A binder for this site has to satisfy two kinds of chemistry at once. The target, an ATPase AAA-type core domain-containing protein from Geminigeraceae, exposes greasy methionine, leucine and phenylalanine side chains alongside charged lysines and polar backbone groups. Covering the greasy parts can pay well, but any polar group buried along the way needs a partner to replace the water it loses.

Target sequence: MGWLTHVYEVEATMKGSREEVADAIREIIKSTKHYALMDNADSLFKRPGDKHDIKHAYLNSVVDPNALLVVGTCTSPLMKFVDDIAFTVISSGDGVTVKGLSVSRIGEGDMFKNKKNIETVLKLLSQKNEMYKASSKKVIRS

Starting binder, a minibinder of 83 residues: MKETNYEKALREAKEQLKGNPEAFNYFRRFFEENRELFLDVEPDDEDVYYDLYFAFKRWAKENVKLSDEKVFKLFKEAYPDFV

Co-folded model of the target and the binder:
């Protein structure tokens, strides 16, 4: 009996413009320990199989000109496992819809690490500006 | 002086397993043999616990040939709040 998943995906709505929220997420990933922005997303396309749901998030942002994509990684402190993370931000009503996705590259189970990866960013986003506090949040996959 | 996450995780295993010295011996040995994993980890980095199971599991499978079921049971006994 192990931990059940290697992926975590949420959808959240909040105030702000598409560009402001994406920039805030980018700054959080750039400045937060264990996180890094991914400069070369092309490496995602070289890995086979369904374990690379990040590739789908990237491709969807390319197809939808109104979406902004932020891609990065979160690296574990002891084993140095890398989780791929992506945030997609699209204008929605008076604010934005943010989709967050975290996927383990190596997977038996993740001890809820992918959930922590995404929820930490959402927490820091709301701390950066109260208007980025999620007005709704729905777990899509866990 | 502030307790490191290495010291804390070892102390927690010792407390939880005080009635089971054979089980604790696996963790004592794991921590002794894997100090280097913790060298670059800041003392208050709580993310360590997300990784600790897999570090212990890798060590246990490689060094004492425990089954996956036994490894999980031992870890759950030592760190029940994290399971």
């Amino acid at each position: 009996m192990g931990w059940l998943t290697h992926v975590y995906e949420v959808e959240a709505t909040m105030k702000g413009s598409r560009e402001e929220v994406a920039d805030a997420i980018r700054e959080i990933i750039k400045s937060t320990k264990h996180y890094a922005l991914m400069d070369n997303a092309d490496s995602l396309f070289k890995r086979p199989g369904d374990k690379h749901d990040i590739k789908h998030a990237y491709l969807n942002s390319v197809v939808d000109p109104n979406a902004l994509l932020v891609v990065g990684t979160c690296t574990s402190p002891l084993m140095k496992f890398v989780d791929d993370i992506a945030f997609t931000v699209i204008s929605s009503g008076d604010g934005v819809t943010v989709k967050g996705l975290s996927v383990s590259r190596i997977g038996e189970g993740d001890m809820f690490k992918n959930k922590k990866n995404i929820e930490t960013v959402l927490k820091l986003l709301s701390q950066k500006n109260e208007m980025y506090k999620a007005s709704s949040k729905k777990v899509i996959r866990s | 002086m502030k307790e490191t996450n290495y010291e804390k995780a070892l102390r927690e295993a010792k407390e939880q397993l005080k009635g089971n010295p054979e089980a604790f011996n696996y963790f004592r040995r794991f921590f002794e043999e894997n100090r280097e994993l913790f060298l670059d980890v800041e003392p208050d980095d709580e993310d360590v616990y997300y990784d600790l199971y897999f570090a212990f599991k890798r060590w246990a499978k490689e060094n004492v040939k425990l089954s996956d079921e036994k490894v999980f049971k031992l870890f759950k006994e030592a760190y029940p709040d994290f399971v």

The binder approaches mainly through its third helix and the loop leading into it. Each design mutates the running best and is compared with it, and mutations always refer to the binder. All structures and outcomes here are model predictions, and none has been checked by experiment.

## Design 1: R58K

R58, on the binder's third helix, lies against the target's M79. Swapping it for lysine is predicted to be harmless, with no gain either. K58 keeps the charge but only grazes M79, which suggests that this contact contributes little. The starting design remains the running best.

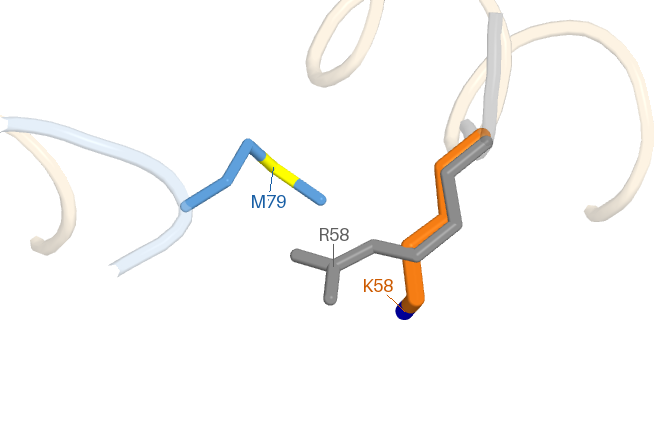
R58K beside the target's M79, with the old side chain in gray, the new one in orange and target residues in blue, as in all the close-ups. The close-ups each come from a single predicted structure, whose polar contacts are dashed; the text follows the consensus of the predictions, so the two can differ.

## Design 2: D47F+F54Y+A55I

All three positions are on the third helix. D47 touches the target's H34 and P77 and forms a salt bridge with its K116. F54 rests on the target's F81, G109 and M111, and A55 on its M79.

The predicted effect is positive, and this becomes the running best. F47 reaches into a pocket lined by the target's H34, Y35, C74, P77, K113, K116 and T120, while the binder's E46 takes over the salt bridge to K116. Y54 now lies on the target's M79 and F81, and I55 stays on M79. Burying a ring among nonpolar groups and lysine stems is a plausible source of the gain, although the three mutations cannot be separated here.

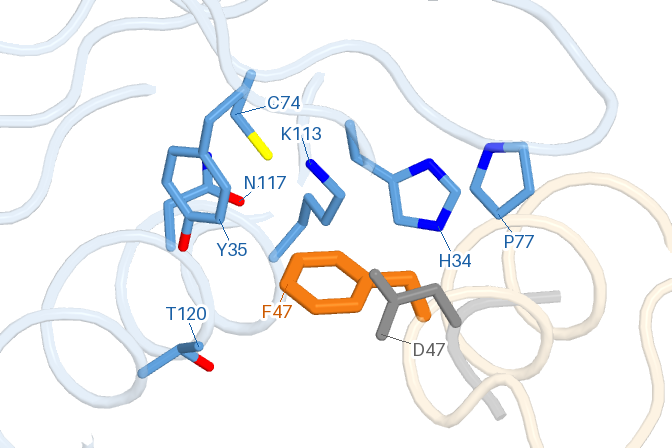
D47F among the target's H34, Y35, C74, P77, K113, N117 and T120.

## Design 3: L17A+E46D+F47W+V48I

L17, in the first helix, has no lasting contact with the target. On the third helix, E46 pairs with the target's K116, F47 occupies the pocket, and V48 touches the target's L78.

The combination is computed to be unfavorable and is dropped. D46, W47 and I48 keep their predecessors' partners, and A17 stays off the target, so the contacts do not explain the loss. Tryptophan may crowd the pocket, or alanine may weaken the binder's own packing.

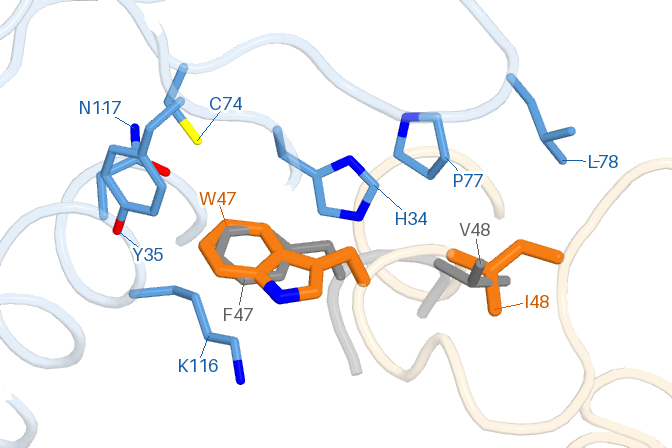
F47W and V48I with the target's H34, Y35, C74, P77, L78, K116 and N117.

## Design 4: E69D

E69 sits in the binder's fourth helix and does not consistently reach the target. Shortening it is predicted to be harmless but brings no benefit, so it is not kept. D69 likewise stays clear of the target and preserves the charge, leaving little reason for a change.

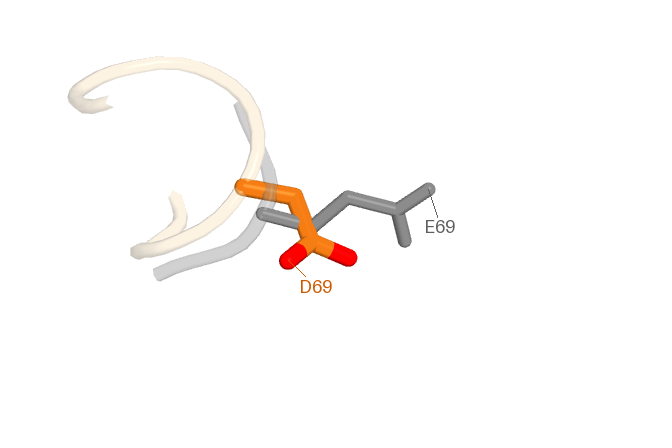
E69D, with no target residue close enough to draw.

## Design 5: F47I

This mutation replaces the ring that sits between the target's H34, Y35, C74 and P77 on one hand and its K113, K116 and T120 on the other. It is predicted to be very harmful and is discarded.

I47 loses its hold on the pocket and the whole binder shifts, pulling its Y50 away from the target's F112 and K116. New contacts, such as the binder's Y6 with the target's L78, do not compensate. Being hydrophobic is apparently not enough: a short, branched side chain probably lacks the reach and flat face of phenylalanine.

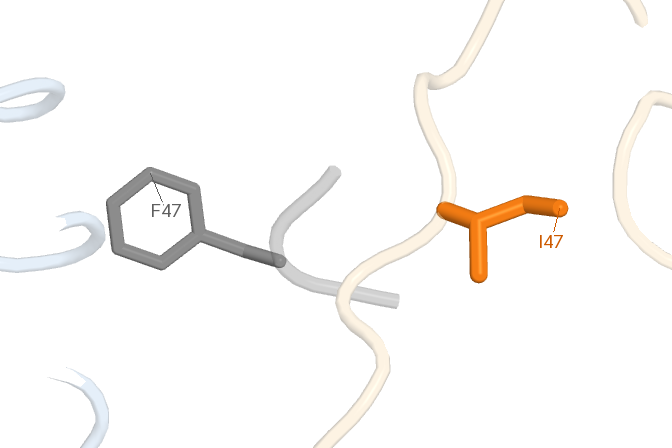
F47I, with the earlier binder overlaid on the variant's pose and no target residue near enough to draw.

## Design 6: D51N

D51, in the middle of the third helix, hydrogen-bonds to the target's S76 and to the backbone of its L78 and M79. With asparagine here, the predicted effect is strongly negative, and D51 stays.

The model can no longer place the binder with confidence. A carboxylate accepts hydrogen bonds through both oxygens, which suits a loop offering a hydroxyl and backbone NH groups. Asparagine is almost the same size but loses the charge and turns an acceptor into a donor, which probably breaks that arrangement.

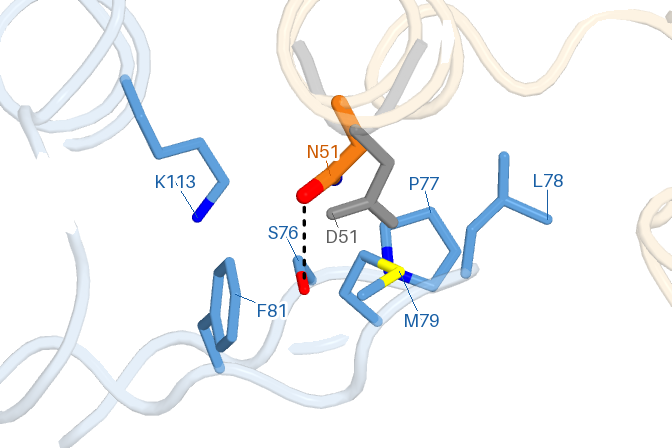
D51N with the target's S76, P77, L78, M79, F81 and K113.

## Design 7: F82E

F82, near the binder's C terminus, leans on the target's F112. Glutamate is computed to be neutral here, and the running best stands. E82 gives up the contact, while the binder's Y50 and F75 pick up the target's M111. The tail's ring seems dispensable, perhaps because other aromatics can cover this patch.

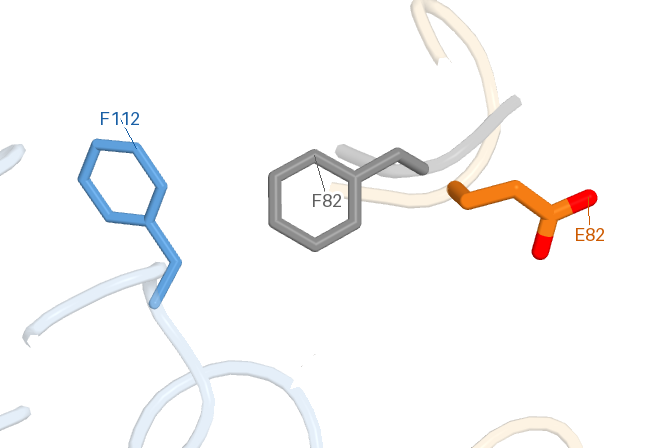
F82E near the target's F112.

## Design 8: E46D

E46 forms a salt bridge with the target's K116. Made alone, the change to aspartate is predicted to be harmless, with no advantage to carry forward. D46 keeps the bridge, presumably because the flexible lysine can meet either acid. This points to the other mutations as the likelier trouble in design 3.

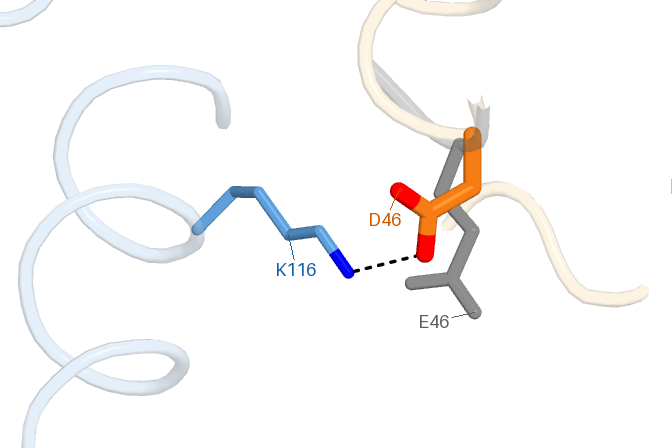
E46D beside the target's K116.

## Design 9: K57P

K57, in the third helix, only brushes the target's L4 and D110. Proline is computed to be highly unfavorable and is rejected. P57 makes no persistent contact, and the binder's V83 slips off the target's F112. Such light contacts hardly account for so large a loss. More likely, proline, which cannot donate a backbone hydrogen bond, distorts the helix that carries most of the interface.

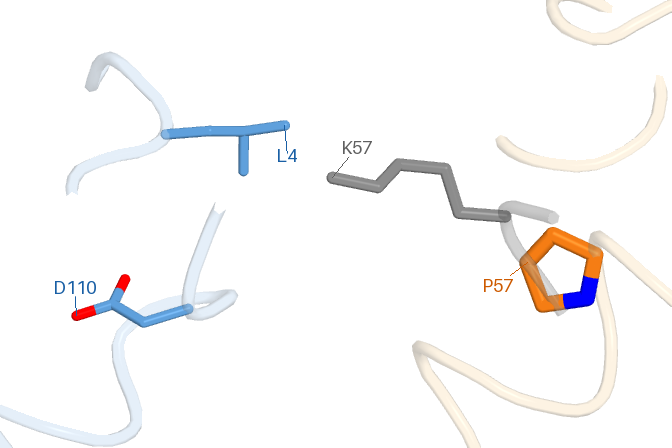
K57P with the target's L4 and D110.

## Design 10: I55R

I55 rests against the target's M79. Arginine makes no appreciable predicted difference, so isoleucine stays. R55 still lies on M79, probably using the nonpolar stem of its side chain, while the binder's L52 replaces its F38 against the target's L78. This position seems tolerant of both size and charge.

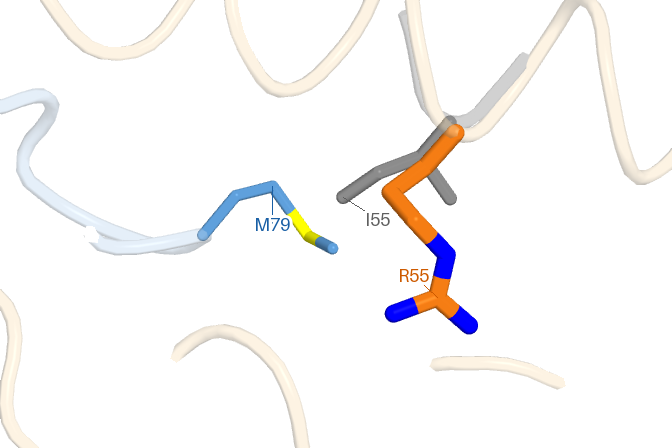
I55R against the target's M79.

## Design 11: F47L+V48T+F82A

F47 fills the target's pocket, V48 touches its L78, and F82 touches its F112. Changing all three is predicted to be severely harmful, and none is kept. No reliable binding arrangement emerges, so there are no new contacts to read. Since position 82 tolerated glutamate and position 47 did not tolerate isoleucine, losing the F47 ring is the leading suspect, though polar threonine beside the target's L78 may add to the damage.

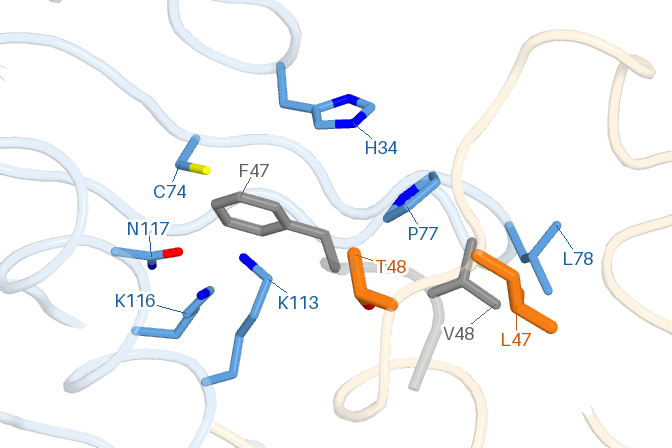
F47L and V48T, overlaid on the earlier design's pose, with the target's H34, C74, P77, L78, K113, K116 and N117.

## Design 12: V41A

V41 lies in the loop before the third helix and has no stable target contact in the running best. Trimming it to alanine is predicted to be helpful, giving a new running best. A41 just brushes the target's L78, too little to explain the gain. The smaller side chain may let the loop settle more comfortably.

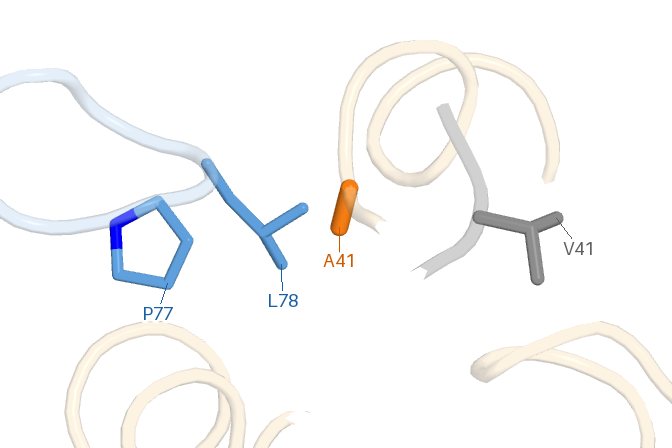
V41A near the target's P77 and L78.

## Design 13: L37V+F38M+D45Q+D51Y

In the second helix, L37 grazes the target's L78 and F38 sits against it. D45, in the following loop, hydrogen-bonds to the target's H34 and touches its P77. D51 holds the target's S76 and the backbone of its L78 and M79.

The predicted effect is sharply negative, and the set is abandoned. The model finds no convincing placement for the binder. Any of the four could contribute, but tyrosine removes the same carboxylate as D51N and adds considerable bulk, so it may well be sufficient.

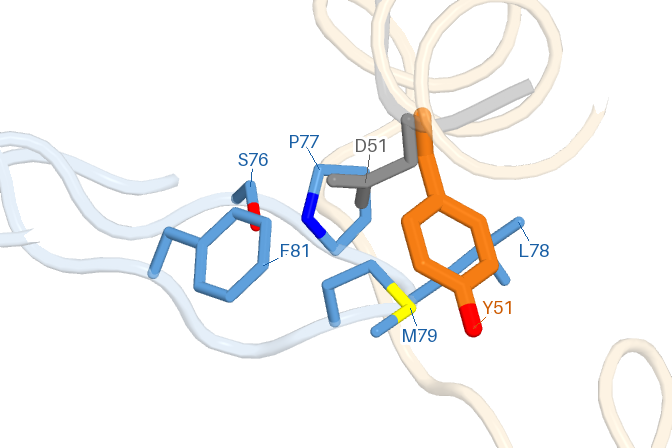
D51Y, overlaid on the earlier design's pose, with the target's S76, P77, L78, M79 and F81.

## Design 14: E42D+Y53F+K70V+F82Y

E42, in the loop before the third helix, forms a salt bridge with the target's K33. Y53 on that helix and F82 in the tail both touch the target's F112, while K70 in the fourth helix stays off the target.

Together they are computed to be favorable, and all four enter the running best. D42 keeps the salt bridge, V70 remains out of contact, and Y82 skims the target's M111. F53 now nestles against the target's W3, L4 and M111, and the binder's F72 also reaches W3. Losing the hydroxyl may help the ring at 53 sit in this greasy patch, but no design isolates that mutation.

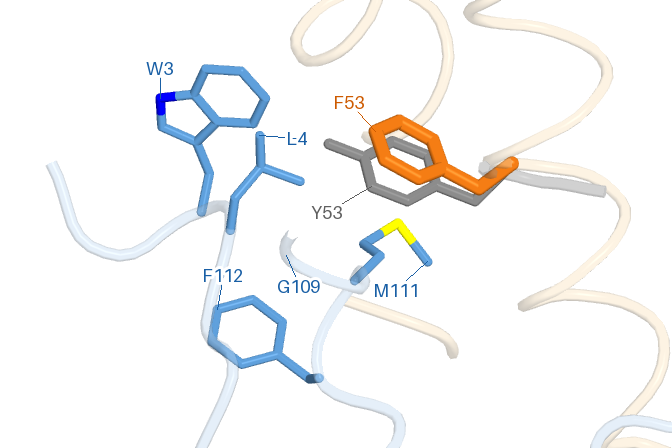
Y53F with the target's W3, L4, G109, M111 and F112.

## Design 15: F38D+E46H+F47E+F53M

F38 covers the target's L78, E46 pairs with its K116, F47 fills the pocket, and F53 meets its W3, L4 and M111. These replacements are predicted to be very harmful, leaving the running best in place.

D38 and H46 retain only glancing contact with their partners, and M53 keeps only the target's M111. E47 forms salt bridges with the target's K113 and K116 but no longer reaches its Y35, C74 or T120. The blame cannot be divided, yet the new charge pairs evidently do not make up for what is lost, probably above all the buried nonpolar surface.

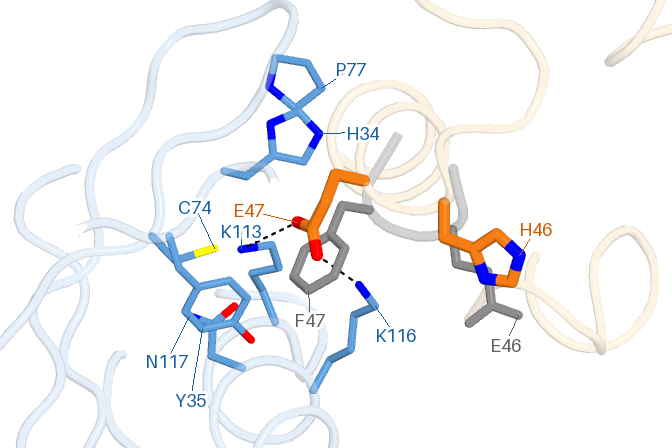
F47E and E46H with the target's H34, Y35, C74, P77, K113, K116 and N117.

## Design 16: N5F

N5, in the first helix, has no regular contact with the target. The predicted effect of phenylalanine is positive, and it is kept. F5 does not engage the target either, so contacts offer no explanation; any benefit may come through the binder's own fold.

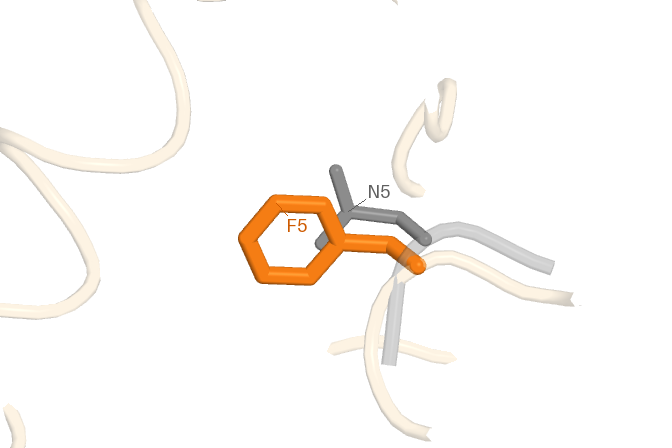
N5F, with no target residue within drawing range.

## What the predictions favor

Design 16 is the overall best, carrying N5F+V41A+E42D+D47F+Y53F+F54Y+A55I+K70V+F82Y. It is predicted to be far better than the start, with a confidently modelled interface.

Final sequence: MKETFYEKALREAKEQLKGNPEAFNYFRRFFEENRELFLDADPDDEFVYYDLFYIFKRWAKENVKLSDEVVFKLFKEAYPDYV

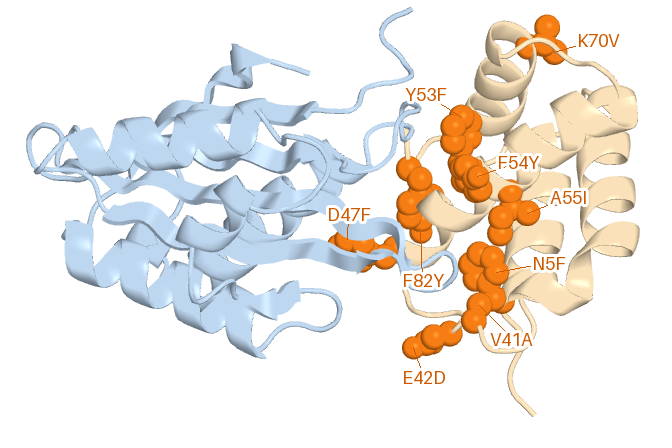
The final complex, with the target in pale blue, the binder in pale orange and the side chains that differ from the start as orange spheres.

The predictions favor two anchors on an unbroken third helix. One is phenylalanine at 47, in the pocket formed by the target's H34, Y35, C74, P77, K116 and T120. The other is aspartate at 51, hydrogen-bonded to the target's S76 and the backbone of its L78 and M79.

Around them, the modelled interface uses nonpolar and aromatic side chains. The binder's F38, A41 and V48 cover the target's L78, Y54 and I55 cover its M79, and Y50, F53, F72, F75 and V83 gather around its M111 and F112. Acids at 42 and 46 meet the target's K33 and K116 at the rim, where either acid length appears workable. Positions 55, 58, 69 and 82 tolerate the substitutions tried singly.

The changes to avoid, by these predictions, are trading the ring at 47 for an aliphatic or acidic side chain, replacing the carboxylate at 51 even with its amide, and putting proline into the helix that presents them both.